# Side-chain requirements of a minibinder against ribosomal protein uL6

The site considered here on the large ribosomal subunit protein uL6 poses a problem of mixed chemistry. Its strands and neighbouring helices place nonpolar side chains among lysines and arginines, so a binder must shed water from the former while accommodating the charge of the latter.

Target sequence: MKQIVVNQTVKIPEGLTVTAKSRQVTVKGPRGVLKRSFKHLALDIRMVNPRLLKVEKWFGTKKELAAVRTVCSHIENMLKGVTKGFLYKMRAVYAHFPINCVTTENNSVIEVRNFLGEKYIRRVRMAPGVTVTNSTKQKDELIVEGNSIEDVSRSAASPTVRPQ

Starting minibinder: GSEEFLRKMEREHRRMMREIRSPRARRRARRRFRRLKRQYRRMVRRHGDDDDMDGAVIAMAKPVDPGDDEAVFYFLIPP

This is the structural model for those sequences.
């Protein structure tokens, strides 16, 4: 059965400021400001009032209507990001040769060093606003944190490109 | 070689899956792991299944305080 409209709302906690225009969402909070575009999706995003954001789709397919929930989840992550932030722990698994990961440049760069295959040092730069530190409690563990879950996850994924 | 590393990857994936309770997060982790294996196999075809692949590393990132939509990330670091 095709639905005429599907909508979902996101409650905005006190102390946060959210604006939505042209499917671009800006969230301001204690930790900073996050901006994200949803222009690739054919749905409506608007503020009902300063404390309530609505995402809706008219006459959508089942897949298009599922995107409403997904957008709401992304916005909720933005709210969490500017309030609490996101923290990830990274661990390495090696085939044979242990690696050494060193954080440099004020916790903005990871240098990955291979003790036995010292061909070169791989350097991975974090996205702006994302920091990386070595864990003091666990060997071979890195702590990556930031306000944007997308930037944090992308920064953690970036080591893959250099030796093209 | 490469089959031994694939077995290590599978073992670590199973270990991390035991820590993931949300059905949505588990589906995402399985999808991301399949993607990781495809990347690894592609790299093996490009470089050959020889000693050069002995330096390969997987980094796995897990959120410390996960919500339902937060996921484990797997990254392949080439040799």
């Amino acid at each position: 059965m095709k639905q005429i409209v599907v909508n979902q709302t996101v409650k905005i906690p006190e102390g946060l400021t959210v604006t939505a225009k042209s499917r671009q969402v800006t969230v301001k909070g204690p930790r900073g400001v996050l901006k994200r575009s949803f222009k690739h999706l054919a749905l409506d995003i608007r503020m009902v009032n300063p404390r309530l954001l609505k995402v809706e789709k008219w006459f959508g397919t089942k897949k298009e209507l599922a995107a409403v929930r997904t957008v709401c989840s992304h916005i909720e992550n933005m709210l969490k990001g500017v309030t609490k932030g996101f923290l990830y722990k990274m661990r390495a698994v090696y085939a044979h040769f242990p690696i050494n990961c060193v954080t440099t440049e004020n916790n903005s760069v990871i240098e990955v060093r291979n003790f036995l295959g010292e061909k070169y040092i791989r350097r991975v730069r974090m996205a702006p606003g994302v920091t990386v530190t070595n864990s003091t409690k666990q060997k071979d563990e890195l702590i990556v944190e930031g306000n944007s879950i997308e930037d944090v996850s992308r920064s953690a994924a970036s080591p893959t490109v250099r030796p093209q | 070689g490469s089959e031994e590393f694939l077995r290590k990857m599978e073992r670590e994936h199973r270990r991390m899956m035991r820590e993931i309770r949300s059905p949505r997060a588990r589906r995402r982790a399985r999808r991301r792991f399949r993607r990781l294996k495809r990347q690894y196999r592609r790299m093996v075809r490009r470089h050959g299944d020889d000693d050069d692949m002995d330096g390969a590393v997987i980094a796995m990132a897990k959120p410390v305080d996960p919500g339902d939509d937060e996921a484990v990330f797997y990254f392949l670091i080439p040799p």

All structures and effects on binding are computed rather than measured. Each round compares a variant with the reference, the best design up to that point. Among the residues named below, those numbered 80 or higher are the target's and the rest are the binder's.

## 1. Asp54 to Leu

Binder Asp54, in the third helix, rests against target His96. When Leu is introduced, the predicted complex is about as tight as before, and the reference stands. Leu54 only grazes Ala95 and Leu116, probably burying too little surface to matter.

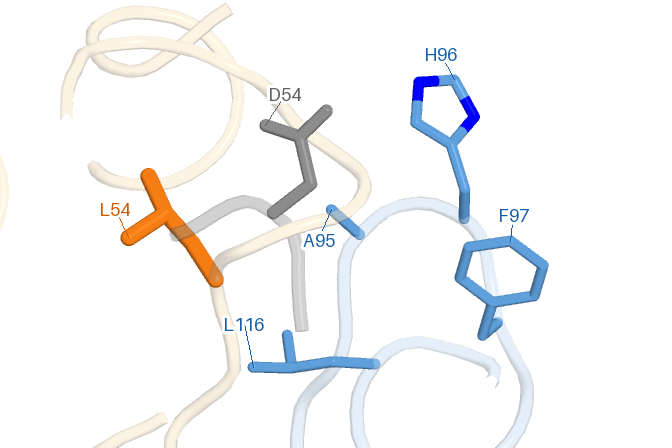
Asp54 to Leu, with the old side chain gray, the new one orange, and target Ala95, His96, Phe97 and Leu116 blue. Each close-up shows one of several predicted models, with close polar atoms joined by dashes; the text goes by what most predictions agree on, which may be fewer bonds.

## 2. Phe5 to Met and Phe75 to Ile

Phe5, in the first helix, touches target Ala95, while Phe75, in the second strand, meets Met90, Ala156 and Ala157. The likely effect of the pair is that binding gets neither stronger nor weaker, and neither mutation is kept. Met5 reaches Val93 and Tyr94, whereas Ile75 retains only Ala157, so gains and losses may cancel.

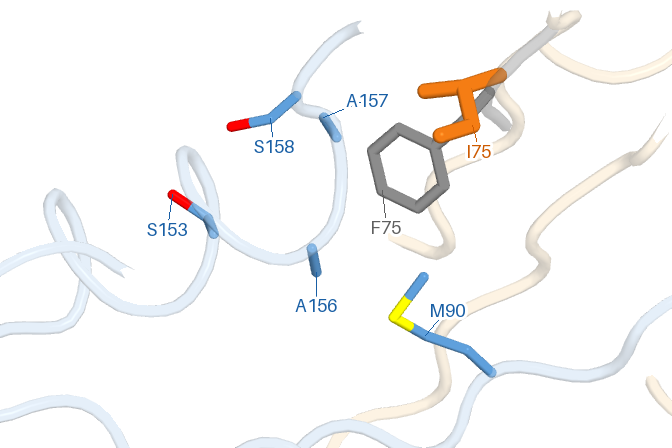
Phe75 to Ile beside target Met90, Ala156 and Ala157.

## 3. Ile58 to Val and Met60 to Pro

In the first strand, Ile58 lies against target Val93, and Met60 brushes Lys89 and Met90. Computed against the reference, the pair is negative for binding and is dropped. The variant cannot be placed reliably. Proline, which suits strands poorly, is a plausible cause.

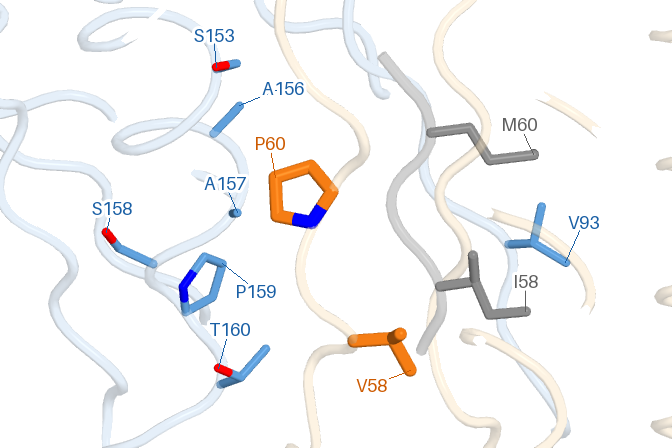
Ile58 to Val and Met60 to Pro, laid onto the earlier pose, with target Val93, Ala156 and Ala157.

## 4. Ala56 to Val and Ala59 to Phe

Loop residue Ala56 skims target Val93, and Ala59, in the first strand, contacts Met90. Our calculations indicate that these mutations strongly favor complex formation, and both enter the reference.

Phe59 extends beyond Met90 to Ala92, Cys101, Val112 and Leu142, while Val56 makes only glancing contacts. The Gly55 backbone also gains a hydrogen bond to Arg122. Filling a hydrophobic pocket with the ring probably supplies the gain, although this round alone cannot separate the mutations.

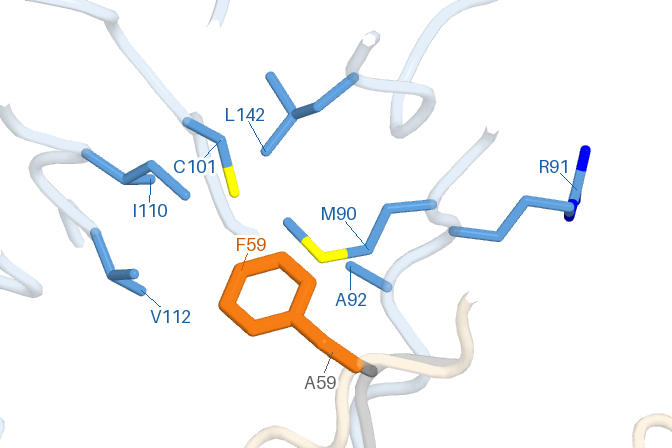
Ala59 to Phe among target Met90, Ala92, Cys101, Ile110, Val112 and Leu142.

## 5. Phe75 to Ile

Phe75 now leans on target Met90. With Ile here, the binder is predicted to bind more avidly, and the mutation is carried forward. Ile75 lightly touches Met90, Val124, Ser155 and Ala156, and Pro78 gains contact with Pro159. A smaller side chain may fit better once Phe59 also adjoins Met90, which would explain the contrast with round 2.

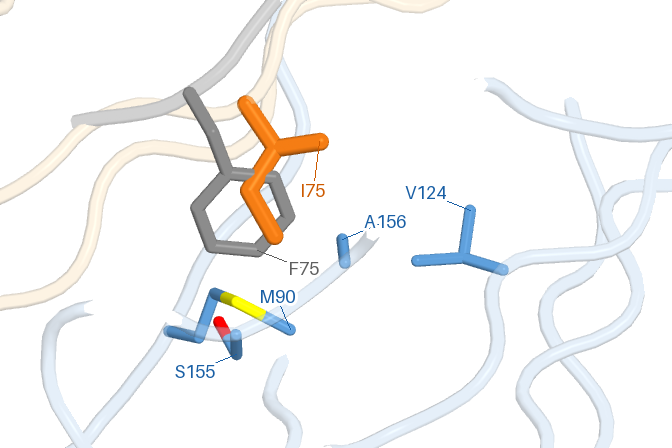
Phe75 to Ile near target Met90, Val124, Ser155 and Ala156.

## 6. Asp54 to Val and Ile58 to Trp

Asp54 grazes target Ala95 and His96, and Ile58 shares a backbone hydrogen bond with Val93. Introduced into the reference, the pair produces a large predicted loss in binding and is discarded. Val54 makes little contact, while Trp58 lies against Arg91 and Val93 and pairs with the Arg91 backbone instead. The pose shifts, suggesting that the bulky indole may push the strand out of register.

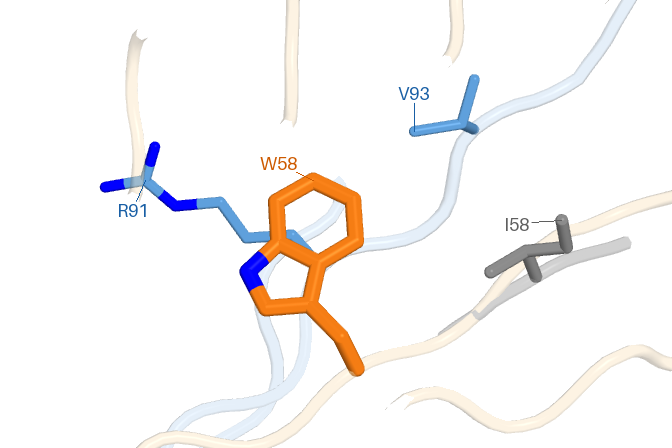
Ile58 to Trp with target Arg91 and Val93, the old binder laid onto the new pose.

## 7. Phe59 to His

Phe59 sits among target Met90, Ala92, Cys101, Ile110, Val112 and Leu142. When His is introduced, the modelled complex is far weaker, so Phe stays. No dependable pose emerges, but the smaller, polar imidazole would presumably give up water without finding good hydrogen-bond partners in this pocket.

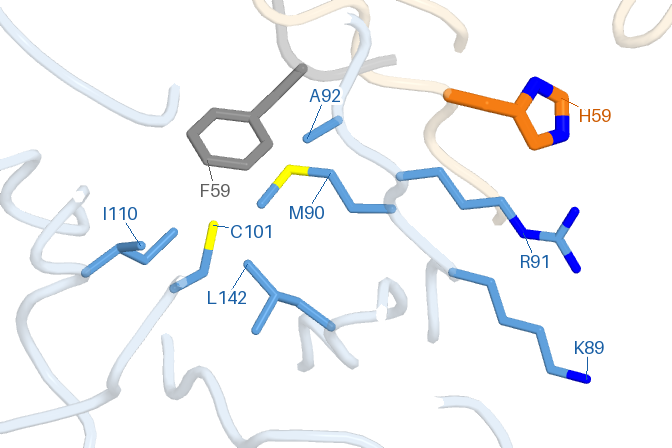
Phe59 to His, laid onto the earlier pose, with target Met90, Cys101, Ile110 and Leu142.

## 8. Pro78 to Glu

Near the binder's C terminus, Pro78 touches target Pro159 and hydrogen-bonds through its backbone to Arg122. The expected effect of Glu is essentially unchanged binding, and Pro remains. Glu78 keeps the bond but loses the Pro159 contact, which therefore seems dispensable.

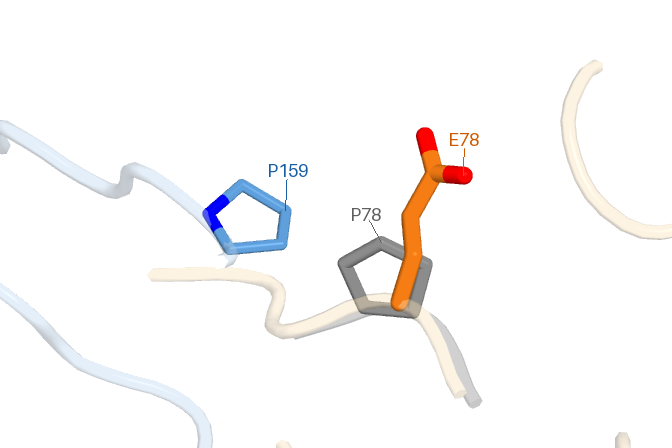
Pro78 to Glu beside target Pro159.

## 9. Ile58 to Val and Met60 to Pro

Ile58 and Met60 now pair with the backbones of target Val93 and Arg91, respectively. Computed against the reference, the outcome is strongly negative for binding, and neither mutation is retained. The pose is again uncertain. Proline lacks an amide hydrogen and probably interrupts the pairing between strands.

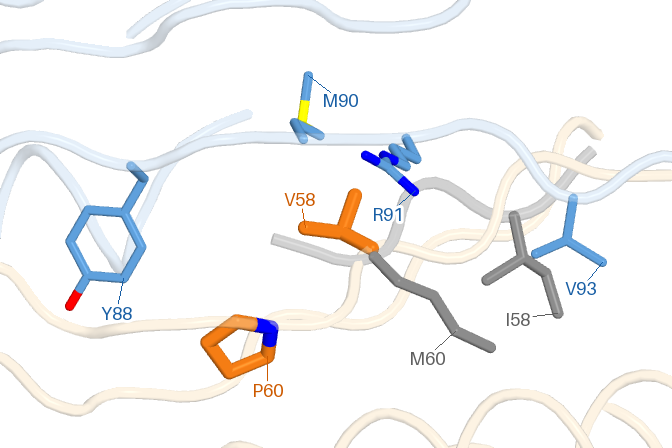
Ile58 to Val and Met60 to Pro, laid onto the earlier pose, with target Arg91 and Val93.

## 10. Phe59 to Ala and Ile75 to Met

Phe59 fills the target's pocket, while Ile75 sits loosely by Met90 and Val124. Our calculations indicate that the pair strongly disfavors complex formation, and it is set aside. In a shifted pose, Ala59 reaches only Met90, and Met75 touches Met90 and Pro159. New salt bridges from Asp65 to Lys84 and Asp68 to Lys80 apparently cannot offset the emptied pocket, though Met75 may share responsibility.

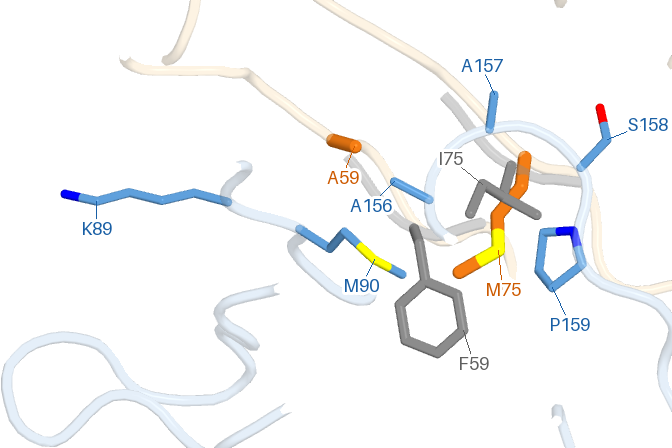
Phe59 to Ala and Ile75 to Met with target Met90 and Pro159, the old binder laid onto the new pose.

## 11. Glu12 to Tyr and Val72 to Pro

Glu12, in the first helix, contacts target Val93, while loop residue Val72 has no lasting partner. With both mutations, the binder is expected to bind more avidly, and this variant becomes the reference.

Tyr12 stays on Val93, and Pro72 just reaches Tyr88. Backbone hydrogen bonds appear from Asp54 to His96 and Val56 to Ala95. An aromatic ring may suit Val93 better than a carboxylate, and proline may stiffen the loop, but their contributions are unresolved.

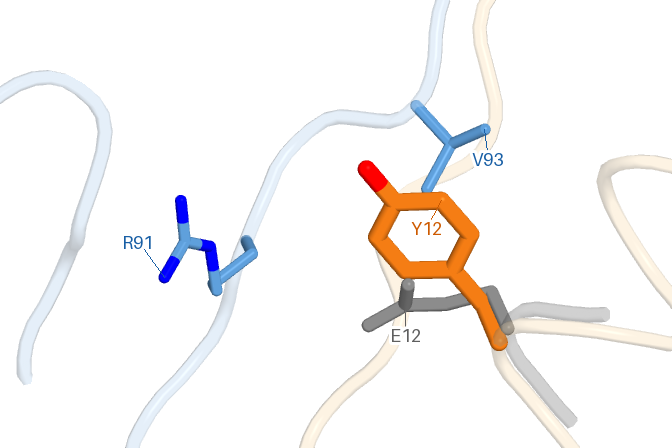
Glu12 to Tyr near target Arg91 and Val93.

## 12. Tyr12 to Arg and Ala61 to Glu

Tyr12 covers target Val93, and Ala61, in the first strand, nestles against Tyr88 and Met90. When both charges are introduced, the predicted complex is much weaker, and the reference holds. Arg12 approaches the like charge of Arg91, Glu61 brings a carboxylate against Tyr88 and Met90, and the newly gained backbone bonds disappear. Repulsion, desolvation or both could be responsible.

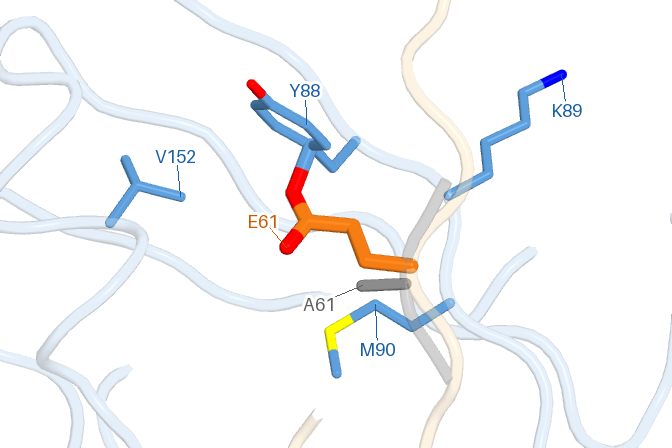
Ala61 to Glu with target Tyr88, Lys89, Met90 and Val152.

## 13. Gly55 to Trp and Val64 to Ile

Gly55, in the third helix, hydrogen-bonds to target Arg122. Loop residue Val64 pairs with the Leu87 backbone and touches Lys89. The predicted effect is that binding gets far weaker, so both mutations are dropped. The binder moves, with Trp55 bonding to the Ala95 backbone and Ile64 meeting Phe86. The original pose may lack room for an indole, though neither mutation is tested alone.

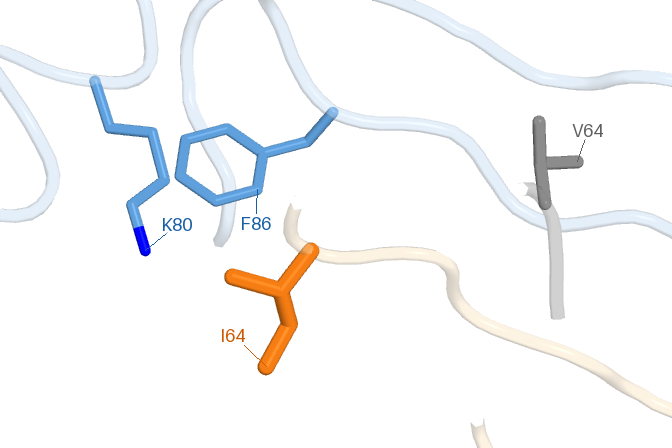
Val64 to Ile with target Lys80 and Phe86, the old binder laid onto the new pose.

## 14. Glu70 to Lys

Loop residue Glu70 forms a salt bridge with target Lys80 and contacts Phe86 and Ile149. Computed against the reference, the reversal is negative for binding, and Glu is kept. Lys70 retains only Phe86, and the lost charge pairing probably explains the decline.

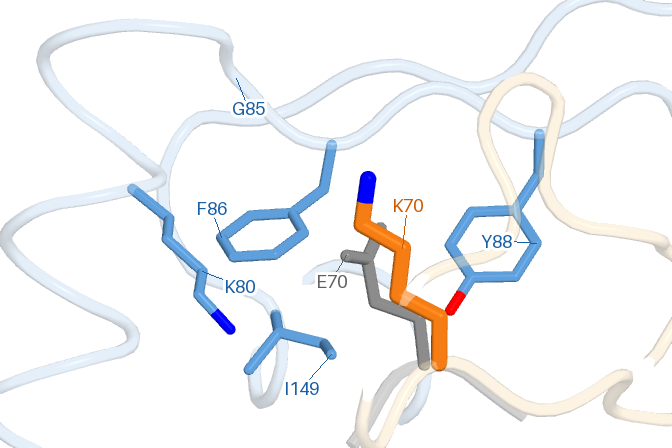
Glu70 to Lys near target Lys80, Phe86 and Ile149.

## 15. Lys62 to Leu

Lys62, in the first strand, pairs with the backbone of target Lys89. Our calculations indicate that Leu is roughly neutral toward complex formation, and it is not adopted. The bond persists, suggesting that this position works mainly through its backbone.

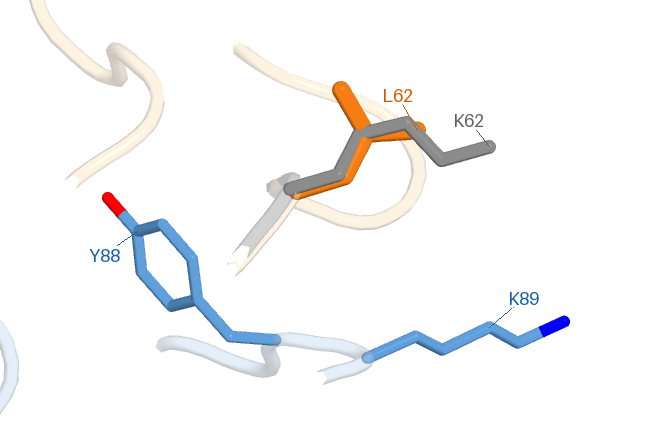
Lys62 to Leu beside target Tyr88 and Lys89.

## 16. Val56 to Ala and Ile58 to Val

Val56 and Ile58 pair with the backbones of target Ala95 and Val93. With both shortened, the modelled binder may well bind just as before, and the reference is unchanged. Both bonds survive. This tolerance points to Phe59 as the source of the gain in round 4, and to Pro60 as the liability in rounds 3 and 9.

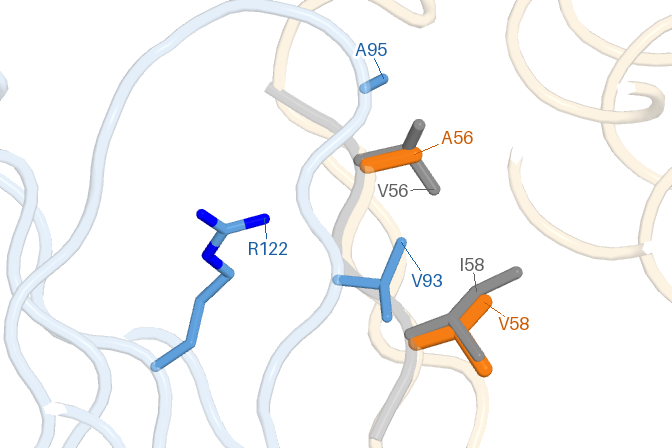
Val56 to Ala and Ile58 to Val with target Val93, Ala95 and Arg122.

## 17. Val57 to Met

Val57, in the first strand, contacts target Ile99. Introduced into the reference, Met produces no net change in predicted binding and is not kept. It additionally reaches Ala92, Tyr94 and Val112, so contacts alone do not explain the flat result.

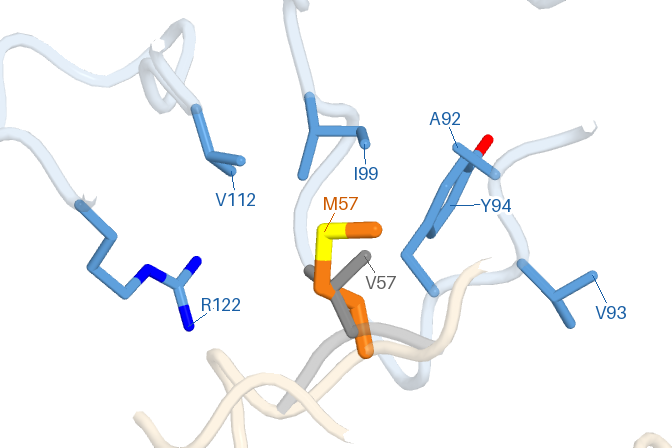
Val57 to Met among target Ala92, Tyr94, Ile99 and Val112.

## The resulting design and the target's preferences

The best design is the variant from round 11, predicted to bind far better than the start. It carries Glu12 to Tyr, Ala56 to Val, Ala59 to Phe, Val72 to Pro and Phe75 to Ile.

Final sequence: GSEEFLRKMERYHRRMMREIRSPRARRRARRRFRRLKRQYRRMVRRHGDDDDMDGVVIFMAKPVDPGDDEAPFYILIPP

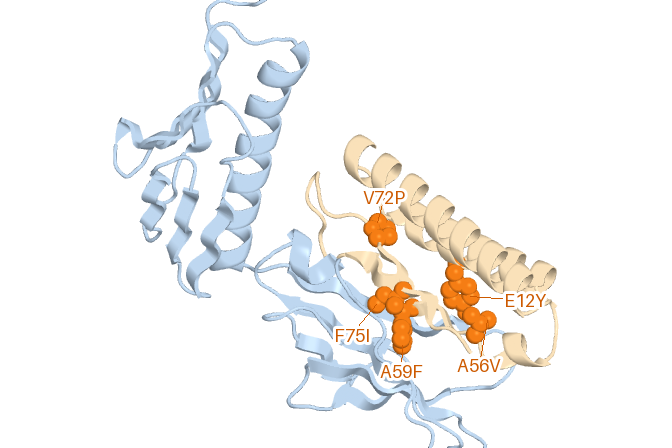
The final complex, with the target pale blue, the binder pale orange, and side chains that differ from the start as orange spheres.

The predictions favor a binder whose residues 54 to 64 pair, backbone to backbone, along target Leu87 to His96, anchored by a large nonpolar ring at position 59. They also favor an acid at 70 facing Lys80, Ile over Phe at 75 once the pocket is filled, and Tyr12 together with Pro72. Positions 56, 57, 62 and 78 tolerate the alternatives tried.

The clearest things to avoid are a polar ring at 59 and a positive charge at 70. Paired mutations argue, less directly, against Ala at 59, proline at 60, bulky side chains at 55 and 58, and Arg12 combined with Glu61.